# Designing an antibody Fv against Sb8

Target, Sb8: MPFPTLELLRQQCRIDSDNHTEDDLLDNYARAAIKRVENYLNRRLYEQAVPEGDPDGLLATDDVTLAIMLAVGYWYENREAQTLPTGFKALLEPYRFIPL

Starting Fv: VH: QVQLVQSGAEVKKPGASVKVSCKASGYTSTNDTINWMRQAPGQGLEWMGWIAPSDGGTTYADKFQGRVTFTLDTSISTAYMELSRLRSDDTAVYYCARKPLVSPEPGLEYWGQGTLVTVSS VL: DVVMTQSPLSLPVTLGQPASISCRSSQSLEEPMGFNFLHWYLQKPGQSPQLLIYLGSQRASGVPDRFSGSGSGTDFTLKISRVEAEDVGVYYCMQNIGSLYTFGQGTKLEIK

Modelled complex:
């Protein structure tokens, strides 16, 4: 599964595919979700390739993409939320980097 | 490695239209938005609107609604901004910017070099 | 429309000293998890603007840690702990809580 497009994020939030009125909100939530993924994994995410200067980096995978979508969808429905959705950490656990 | 290259400066008369191009190179994702801004001489930045490359959806700032049109030619990775019925106060440097949506480097935004449009009689 | 008001509009500063720029919005920019849809840009002389701070307090990639953003709701501050010559330019705050973006007027930082 590729990184979420705005179209996929609208689907996740049950927004019509041609309704762009909340695209800024979806983008901001996706940026926040990416930050939460990186903090949990203790790794930087990359879209295209992991640079040689950061061997601990992670190319986004289907589980990472789904975690982002879960967070965005959850916050969209719960705009005052102070928490991450159930299942967010479980999706990401196999990818956690634990330094020796 | 990502570059946004805009078309060259333009001089227009009042009442004409201008079309500014913004070509991306080194960029393979359509998971972003393309924003258009302008900056009149000695003034601050003003947002004009955006277009979503994934499906061509647009949002225009109220001030420009009805005068501006954003389009895409995805085959050549190029976005266009057309502003019609130009007035002297449309004289500005026009910028395009792309903001990758799902970027692990979340502070990365790529801006074009700017296109000066001068409207004078 | 959300109005963004910056102060000061002109900020002469001595090298090595701190600087502080204020931005006020006409309505709250706060969203879930305490994120604020408020961003800071720097336009260096002769250059295109570049993002410094996003979501109120998050530094963009490659931005030195002497830059920090704080505040919430309607009142925001950009701080530079020690101004360097390369920090000269115009600083803008920007909001995108609605479908429309609004920039502040800009703050011109100069070395005196």
């Amino acid at each position: 599964m590729p990184f979420p497009t705005l179209e996929l994020l609208r689907q996740q939030c049950r927004i019509d595919s041609d309704n762009h009125t909340e695209d800024d909100l979806l983008d901001n939530y996706a940026r926040a979700a990416i930050k939460r993924v990186e903090n949990y994994l203790n790794r930087r995410l990359y879209e295209q390739a992991v640079p040689e200067g950061d061997p601990d980096g992670l190319l986004a995978t289907d589980d990472v993409t789904l975690a982002i979508m879960l967070a965005v969808g959850y916050w969209y429905e719960n705009r005052e939320a102070q928490t991450l959705p159930t299942g967010f950490k479980a999706l990401l656990e196999p990818y956690r980097f634990i330094p020796l | 490695q990502v570059q946004l290259v805009q078309s060259g400066a333009e001089v227009k008369k009042p009442g004409a239209s201008v079309k500014v191009s913004c070509k991306a190179s080194g960029y393979t994702s359509t998971n972003d938005t393309i924003n258009w801004m302008r900056q009149a001489p000695g003034q601050g930045l003003e947002w004009m609107g955006w277009i979503a490359p994934s499906d061509g959806g647009t949002t225009y700032a109220d001030k420009f609604q009805g005068r501006v049109t954003f389009t895409l030619d995805t085959s050549i990775s190029t976005a266009y901004m057309e502003l019609s019925r130009l007035r002297s106060d449309d004289t500005a440097v026009y910028y395009c910017a792309r903001k990758p949506l799902v970027s692990p480097e979340p502070g990365l935004e790529y801006w074009g070099q700017g296109t000066l449009v001068t409207v004078s009689s | 429309d959300v109005v963004m008001t910056q102060s000061p509009l002109s900020l002469p500063v001595t090298l090595g000293q701190p600087a502080s720029i204020s931005c006020r919005s006409s309505q709250s920019l706060e969203e879930p998890m305490g994120f604020n849809f408020l961003h800071w840009y720097l336009q260096k002389p002769g250059q295109s603007p570049q993002l410094l701070i996003y979501l109120g307090s998050q530094r963009a990639s490659g931005v030195p840690d002497r830059f920090s953003g704080s505040g919430s709701g309607t009142d925001f501050t950009l701080k530079i702990s020690r101004v360097e010559a390369e920090d000269v330019g115009v600083y803008y705050c920007m909001q995108n809580i609605g479908s429309l973006y609004t920039f502040g007027q800009g703050t011109k930082l100069e070395i005196k």

The site on Sb8 is largely helical. It includes an acidic patch (Asp23, Asp24 and Asp27), followed by Asn28, Tyr29 and Arg31. The N-terminal segment around Pro4, Thr5 and Leu6 meets the heavy chain, while Trp75 and Arg79 meet the light chain.

Binder residues are marked HC (heavy chain) or LC (light chain), and unmarked residues belong to Sb8. Numbering is sequential along each chain and follows no antibody scheme. All structures and binding outcomes described here come from computation, not measurement. Each variant is built on the current lead, the best design up to that point, and is compared with it.

## CDR-L1 beside Trp75

LC p.Pro32Asp, made in the starting Fv, is computed to be unfavorable. The CDR-L1 proline rests against Tyr29, Trp75 and Arg79 of Sb8. The aspartate variant cannot be placed reliably on the target, so its contacts are unknown. A carboxylate may be a poor substitute for a rigid, nonpolar ring beside aromatic side chains. The starting Fv remains the current lead.

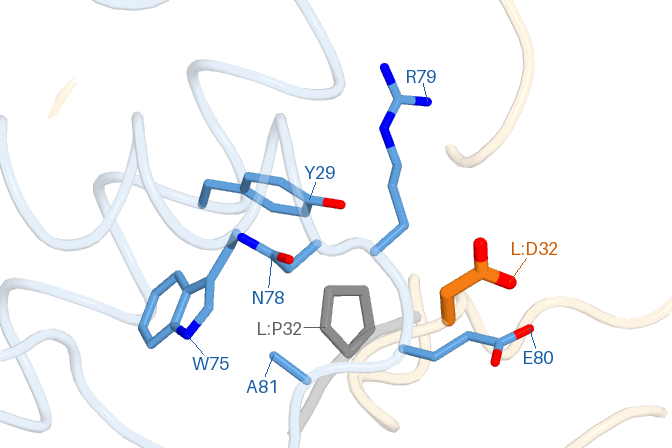
LC p.Pro32Asp is overlaid on the earlier design's pose, with the old side chain in gray, the new one in orange and Sb8 residues, including Tyr29, Trp75 and Arg79, in blue. Throughout, dashed lines are the polar contacts of just the one model drawn; a bond that most other predictions lack is treated as absent in the text.

## CDR-H3 between Leu6 and Arg31

HC p.Leu101Phe is predicted to be advantageous and becomes the current lead. The leucine in CDR-H3 lies against Leu6 and Asp27; phenylalanine keeps both contacts and also reaches Asp23. Elsewhere, LC Met33 gains contact with Tyr29, while the HC Ser29 hydrogen bond to Glu47, the HC Trp50 contact with Asp23 and the HC Asp55 salt bridge to Arg10 disappear. The broader ring may fill this surface well enough to outweigh those losses.

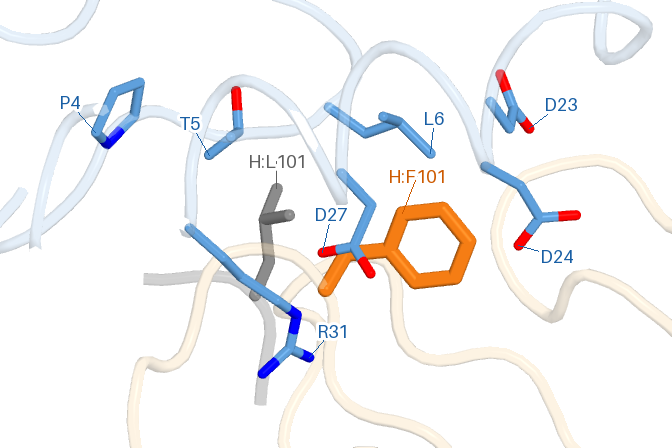
HC p.Leu101Phe is shown with Sb8 Leu6, Asp23 and Asp27.

HC p.Leu108Ser is computed to be unfavorable, so the leucine stays. Neither side chain has a lasting contact with Sb8 from this position near the base of CDR-H3, although LC Asn96 loses its packing against Asp24. The contacts explain little here; the leucine may support the loop from within the Fv.

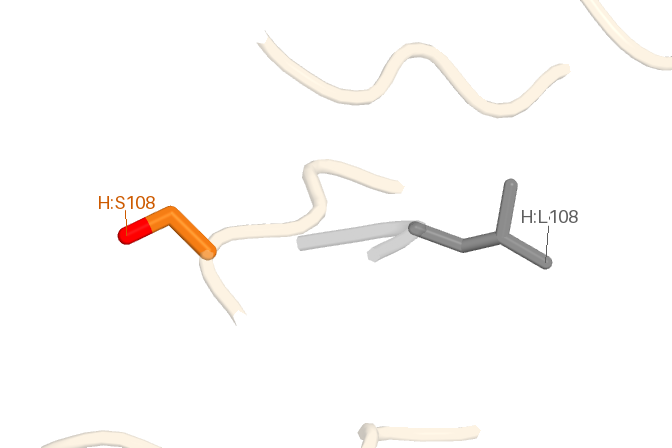
HC p.Leu108Ser is shown with the old binder overlaid on the new pose and no Sb8 residue near enough to draw.

Together, HC p.Phe101Tyr and HC p.Pro104Ser are computed to be favorable, and both pass into the current lead. The tyrosine keeps the contacts with Leu6 and Asp27, trades Asp23 for Thr5, and hydrogen-bonds to the backbone of Pro4. Where HC Pro104 only grazes Arg31, the serine bonds to it through its own backbone. LC Asn96 again loses its packing against Asp24. Either new hydrogen bond could help anchor CDR-H3, and this variant cannot divide the credit.

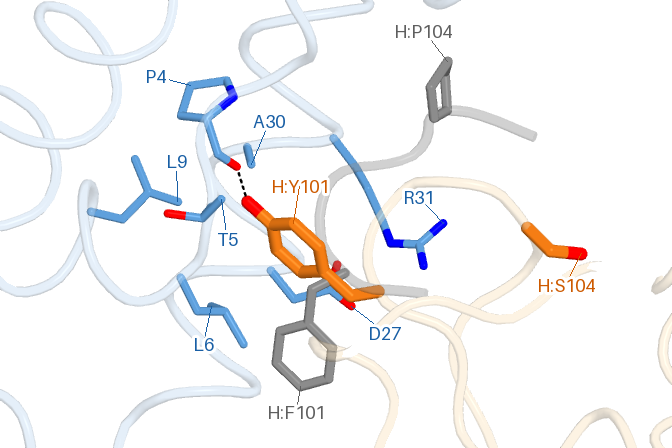
HC p.Phe101Tyr and HC p.Pro104Ser appear with Sb8 Pro4, Thr5, Leu6, Asp27 and Arg31.

HC p.Tyr101Met is predicted to be damaging and is not kept. Methionine still touches Leu6 and Asp27, but it lies against Asp23 and Asp24 in place of Thr5 and makes no bond to Pro4. HC Ser104 also loses its bond to Arg31, and HC Val102 exchanges Phe3 for Ala30. Flexible, nonpolar bulk seems unable to stand in for a ring with a polar tip.

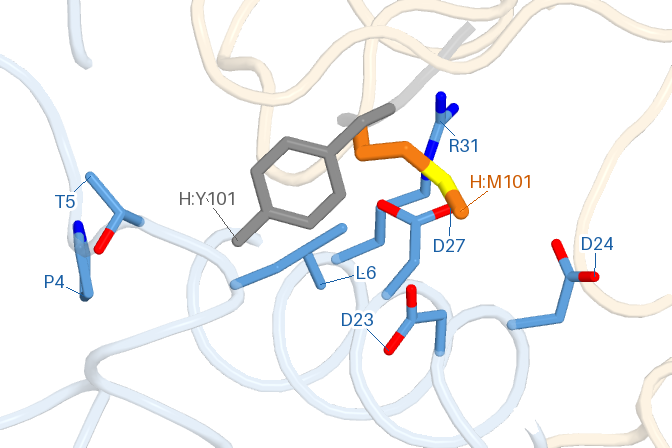
HC p.Tyr101Met is shown among Sb8 Pro4, Leu6, Asp23, Asp24 and Asp27.

The charge reversal HC p.Glu105Lys is computed to be strongly unfavorable, and the glutamate is retained. This CDR-H3 glutamate only brushes Arg31, while the lysine has no stable contact with Sb8. The backbone of HC Pro100 also loses its hydrogen bond to Arg31. Electrostatics is a plausible cause, since an acid can attract a nearby arginine, and a lysine repel it, with little direct contact.

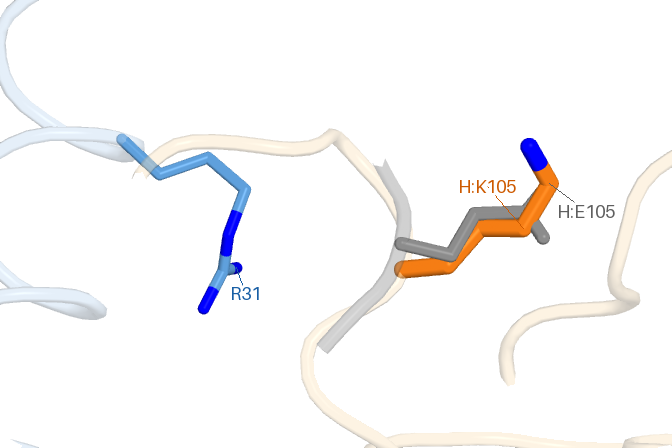
HC p.Glu105Lys is drawn with Sb8 Arg31.

## CDR-H3 and CDR-L3 at the acidic patch

HC p.Tyr101Lys is predicted to be severely damaging, leaving the current lead unchanged. Lysine lies along Leu6 and Asp27 and forms a salt bridge with Asp24, but gives up the Pro4 bond and the Thr5 contact. The HC Lys99 salt bridge to Asp27 and the HC Ser104 bond to Arg31 go too. The new ion pair apparently cannot repay the disruption around it.

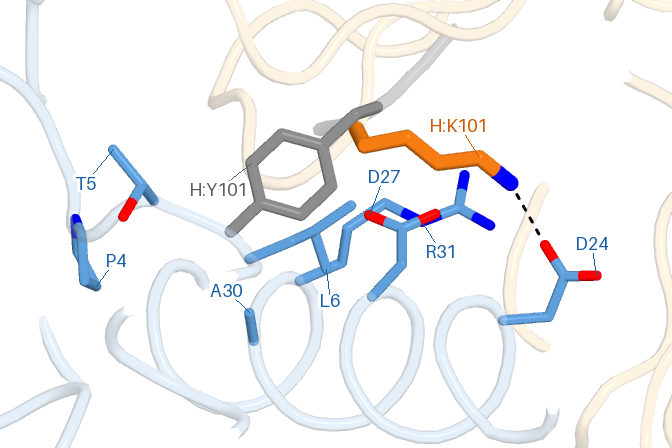
HC p.Tyr101Lys appears with Sb8 Pro4, Leu6, Asp24 and Asp27.

On the other chain, LC p.Tyr101Lys is computed to be unfavorable and is dropped. The hydrogen bond from this CDR-L3 tyrosine to Asp24 becomes a salt bridge. However, HC Asn31 loses its hold on Leu6, HC Val102 loses its backbone bond to Asp27, and HC Lys99 comes close to the similarly charged Arg31. Matching a charge locally may shift the heavy chain into a poorer fit.

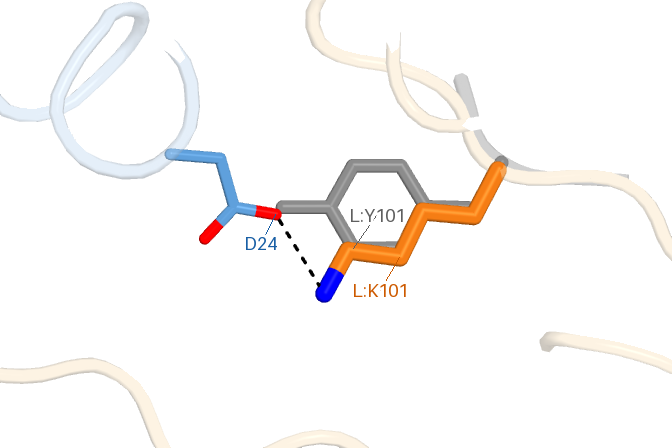
LC p.Tyr101Lys is shown with Sb8 Asp24, with the old binder overlaid on the new pose.

Back in CDR-H3, HC p.Tyr101Glu is computed to be highly unfavorable, so tyrosine stays. Glutamate makes only glancing contact with Thr5, Leu6 and Asp27 and has no bond to Pro4, and HC Pro100 loses its bond to Arg31. A carboxylate cannot donate a hydrogen bond to a backbone carbonyl, and Asp27 probably repels it.

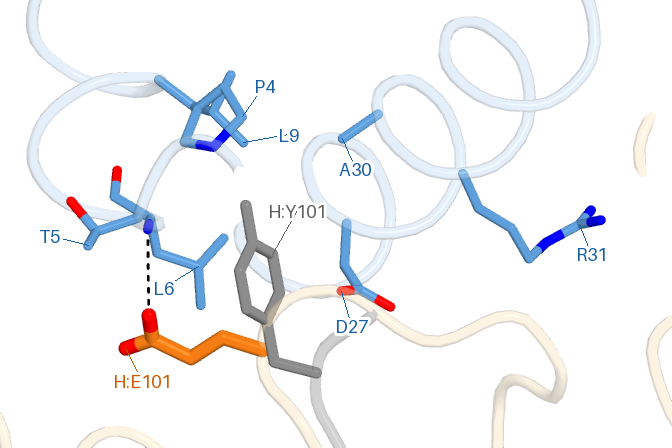
HC p.Tyr101Glu is drawn among Sb8 Pro4, Thr5, Leu6 and Asp27.

## The heavy chain near His20 and Arg31

HC p.Ala52Ser is predicted to be tolerated, with essentially no change, and the current lead keeps its alanine. Both residues sit at the edge of contact with His20. The added hydroxyl in CDR-H2 finds no partner on Sb8, which fits the neutral result.

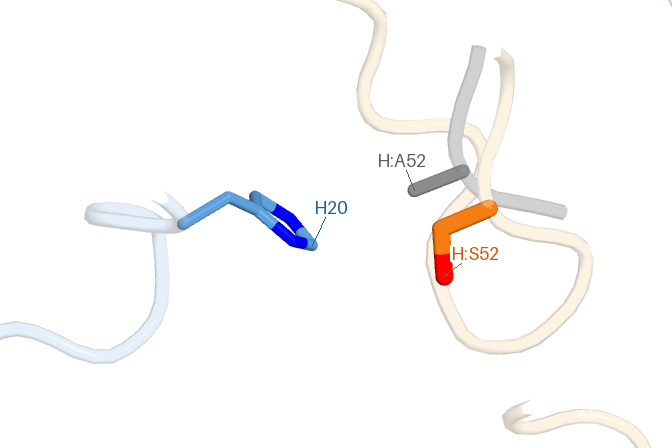
HC p.Ala52Ser is shown beside Sb8 His20.

HC p.Pro100Lys is predicted to be damaging and is not carried forward. The backbone bond from this CDR-H3 position to Arg31 survives, but its neighbors rearrange. HC Lys99 loses its salt bridge to Asp27, and HC Tyr101 leaves Pro4 and Thr5 for Asp23 and Asp24, hydrogen-bonding to the latter. Proline's restricted backbone probably helps to aim the side chains on either side.

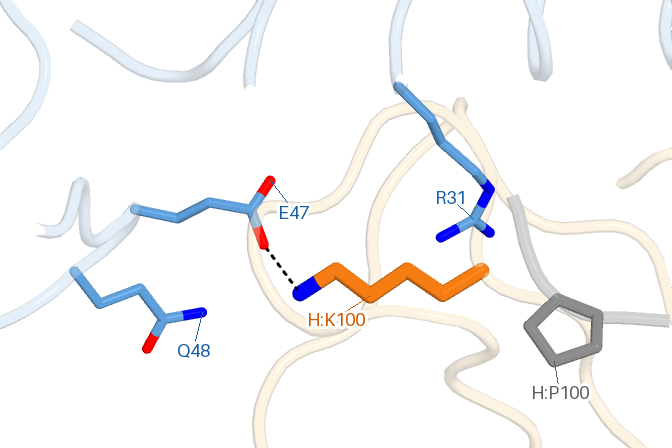
HC p.Pro100Lys appears with Sb8 Arg31, Glu47 and Gln48.

## CDR-L1 around Asn28

LC p.Phe37Asn is computed to be favorable and joins the current lead. The CDR-L1 phenylalanine covers Asp24, Leu25 and Asn28, whereas asparagine hydrogen-bonds to Asn28. LC Glu31 now bonds to Asn28 as well, LC Ser99 bonds to the backbone of Thr21, and HC Lys99 settles against Asp24, although HC Val102 loses Phe3. A small amide seems to suit this mostly polar surface and may let neighboring loops come closer.

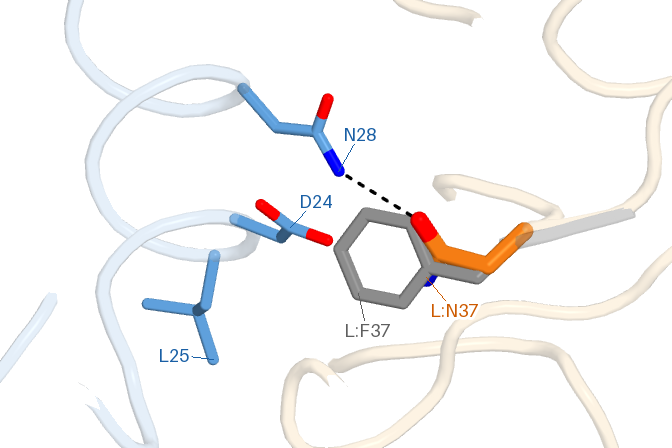
LC p.Phe37Asn is shown with Sb8 Asp24, Leu25 and Asn28.

The variant combining LC p.Glu31Val and LC p.Asn37Leu is predicted to be severely damaging, and neither replacement is kept. Both original side chains hydrogen-bond to Asn28, and the glutamate also touches Leu25. Valine instead contacts Tyr29, and leucine merely rests against Asn28. LC Met33 loses contact with Tyr29, and LC Phe35 with Asn28 and Tyr29. Depriving the Asn28 amide of its partners is a likely cost, though neither replacement can be blamed alone.

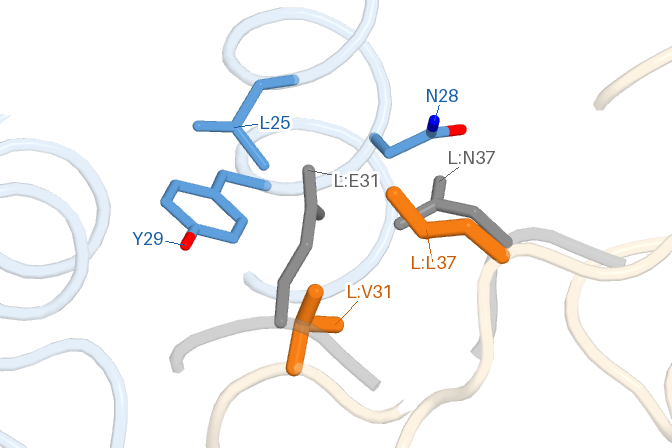
LC p.Glu31Val and LC p.Asn37Leu appear with Sb8 Leu25, Asn28 and Tyr29, with the old binder overlaid on the new pose.

## CDR-H3 at Pro4 and CDR-L3 at Thr21

HC p.Tyr101Phe is computed to be unfavorable, so the current lead stands. The ring still lies against Leu6 and Asp27, but the Pro4 bond and Thr5 contact vanish, and HC Val102 loses Ile34. Because HC Ser104 remains in place, this variant isolates the tyrosine hydroxyl and suggests that it contributes on its own.

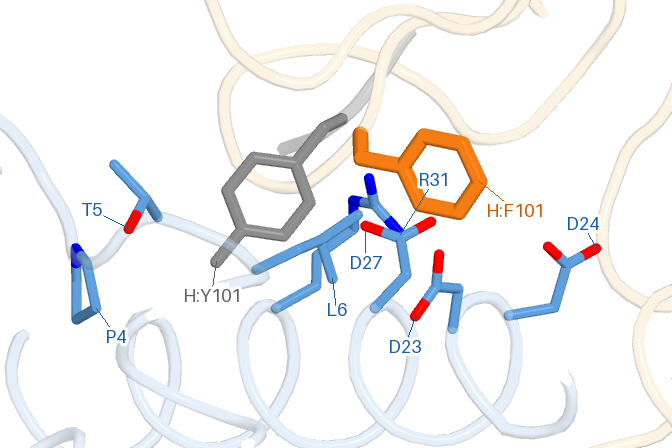
HC p.Tyr101Phe is drawn with Sb8 Pro4, Thr5, Leu6 and Asp27.

In CDR-L3, LC p.Ser99His with LC p.Tyr101Phe is predicted to be damaging, and the pair is set aside. The serine hydrogen-bonds to the backbone of Thr21 and to Asp24, while histidine only leans on Thr21. Phenylalanine lacks the tyrosine's bond to Asp24 and scarcely reaches it. HC Pro100 also loses its bond to Arg31. The missing hydroxyls probably matter, but their separate effects are unresolved.

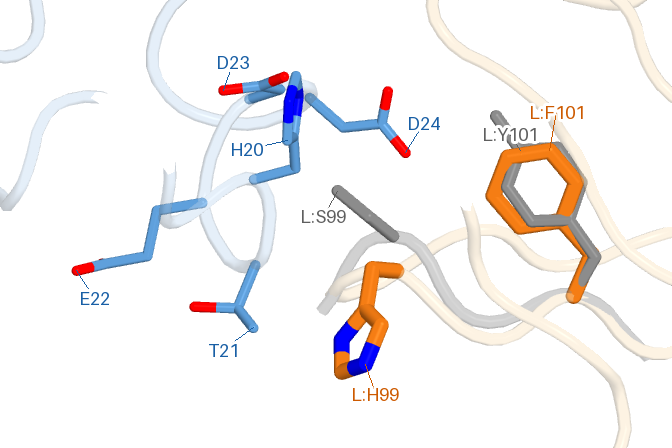
LC p.Ser99His and LC p.Tyr101Phe are shown with Sb8 His20 through Asp24.

## The interface as a whole

The best design overall carries HC p.Leu101Tyr, HC p.Pro104Ser and LC p.Phe37Asn. It is computed to be far more favorable than the starting Fv, and its interface is predicted with confidence.

Final Fv: VH: QVQLVQSGAEVKKPGASVKVSCKASGYTSTNDTINWMRQAPGQGLEWMGWIAPSDGGTTYADKFQGRVTFTLDTSISTAYMELSRLRSDDTAVYYCARKPYVSSEPGLEYWGQGTLVTVSS VL: DVVMTQSPLSLPVTLGQPASISCRSSQSLEEPMGFNNLHWYLQKPGQSPQLLIYLGSQRASGVPDRFSGSGSGTDFTLKISRVEAEDVGVYYCMQNIGSLYTFGQGTKLEIK

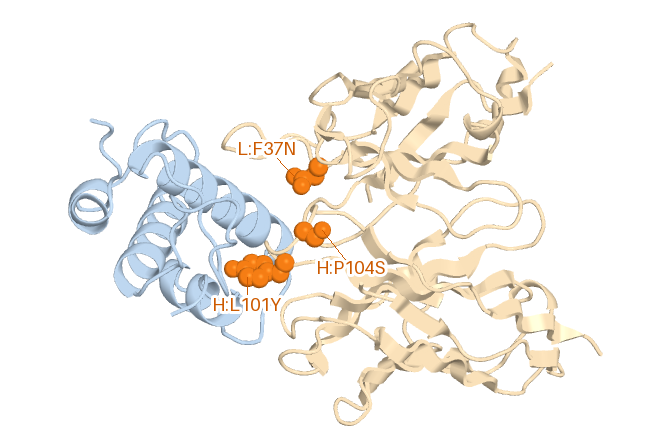
The whole final complex shows Sb8 in pale blue and the Fv in pale orange, with the side chains that differ from the start as orange spheres.

In the heavy chain, the predictions favor an aromatic ring with a hydrogen-bond donor at HC position 101. Tyrosine covers Thr5, Leu6 and Asp27 while bonding to the Pro4 backbone; phenylalanine and methionine fare worse, and lysine and glutamate much worse. Around it, the favored model pairs HC Lys99 with Asp24 and Asp27, sets HC Val102 against Arg31 and Ile34, and holds Arg31 through the backbones of HC Pro100 and HC Ser104. The serine's own contribution is untested. HC Asn31 on Thr5 and Leu6, and HC Trp50 and HC Asp55 on His20, complete this side.

In the light chain, the predictions favor polar partners for polar target groups: LC Asn37 and LC Glu31 for Asn28, and LC Asn96, LC Ser99 and LC Tyr101 around Asp24. Nonpolar packing belongs farther along the site, where LC Pro32, LC Met33 and LC Phe35 meet the surface around Tyr29, Trp75 and Arg79.

The predictions argue against lysine at HC position 100 or 105 or at position 101 of either chain, even where it gains a salt bridge. They also disfavor aspartate in place of LC Pro32, serine in place of HC Leu108, and replacements that strip hydrogen bonds from Asn28 or Asp24.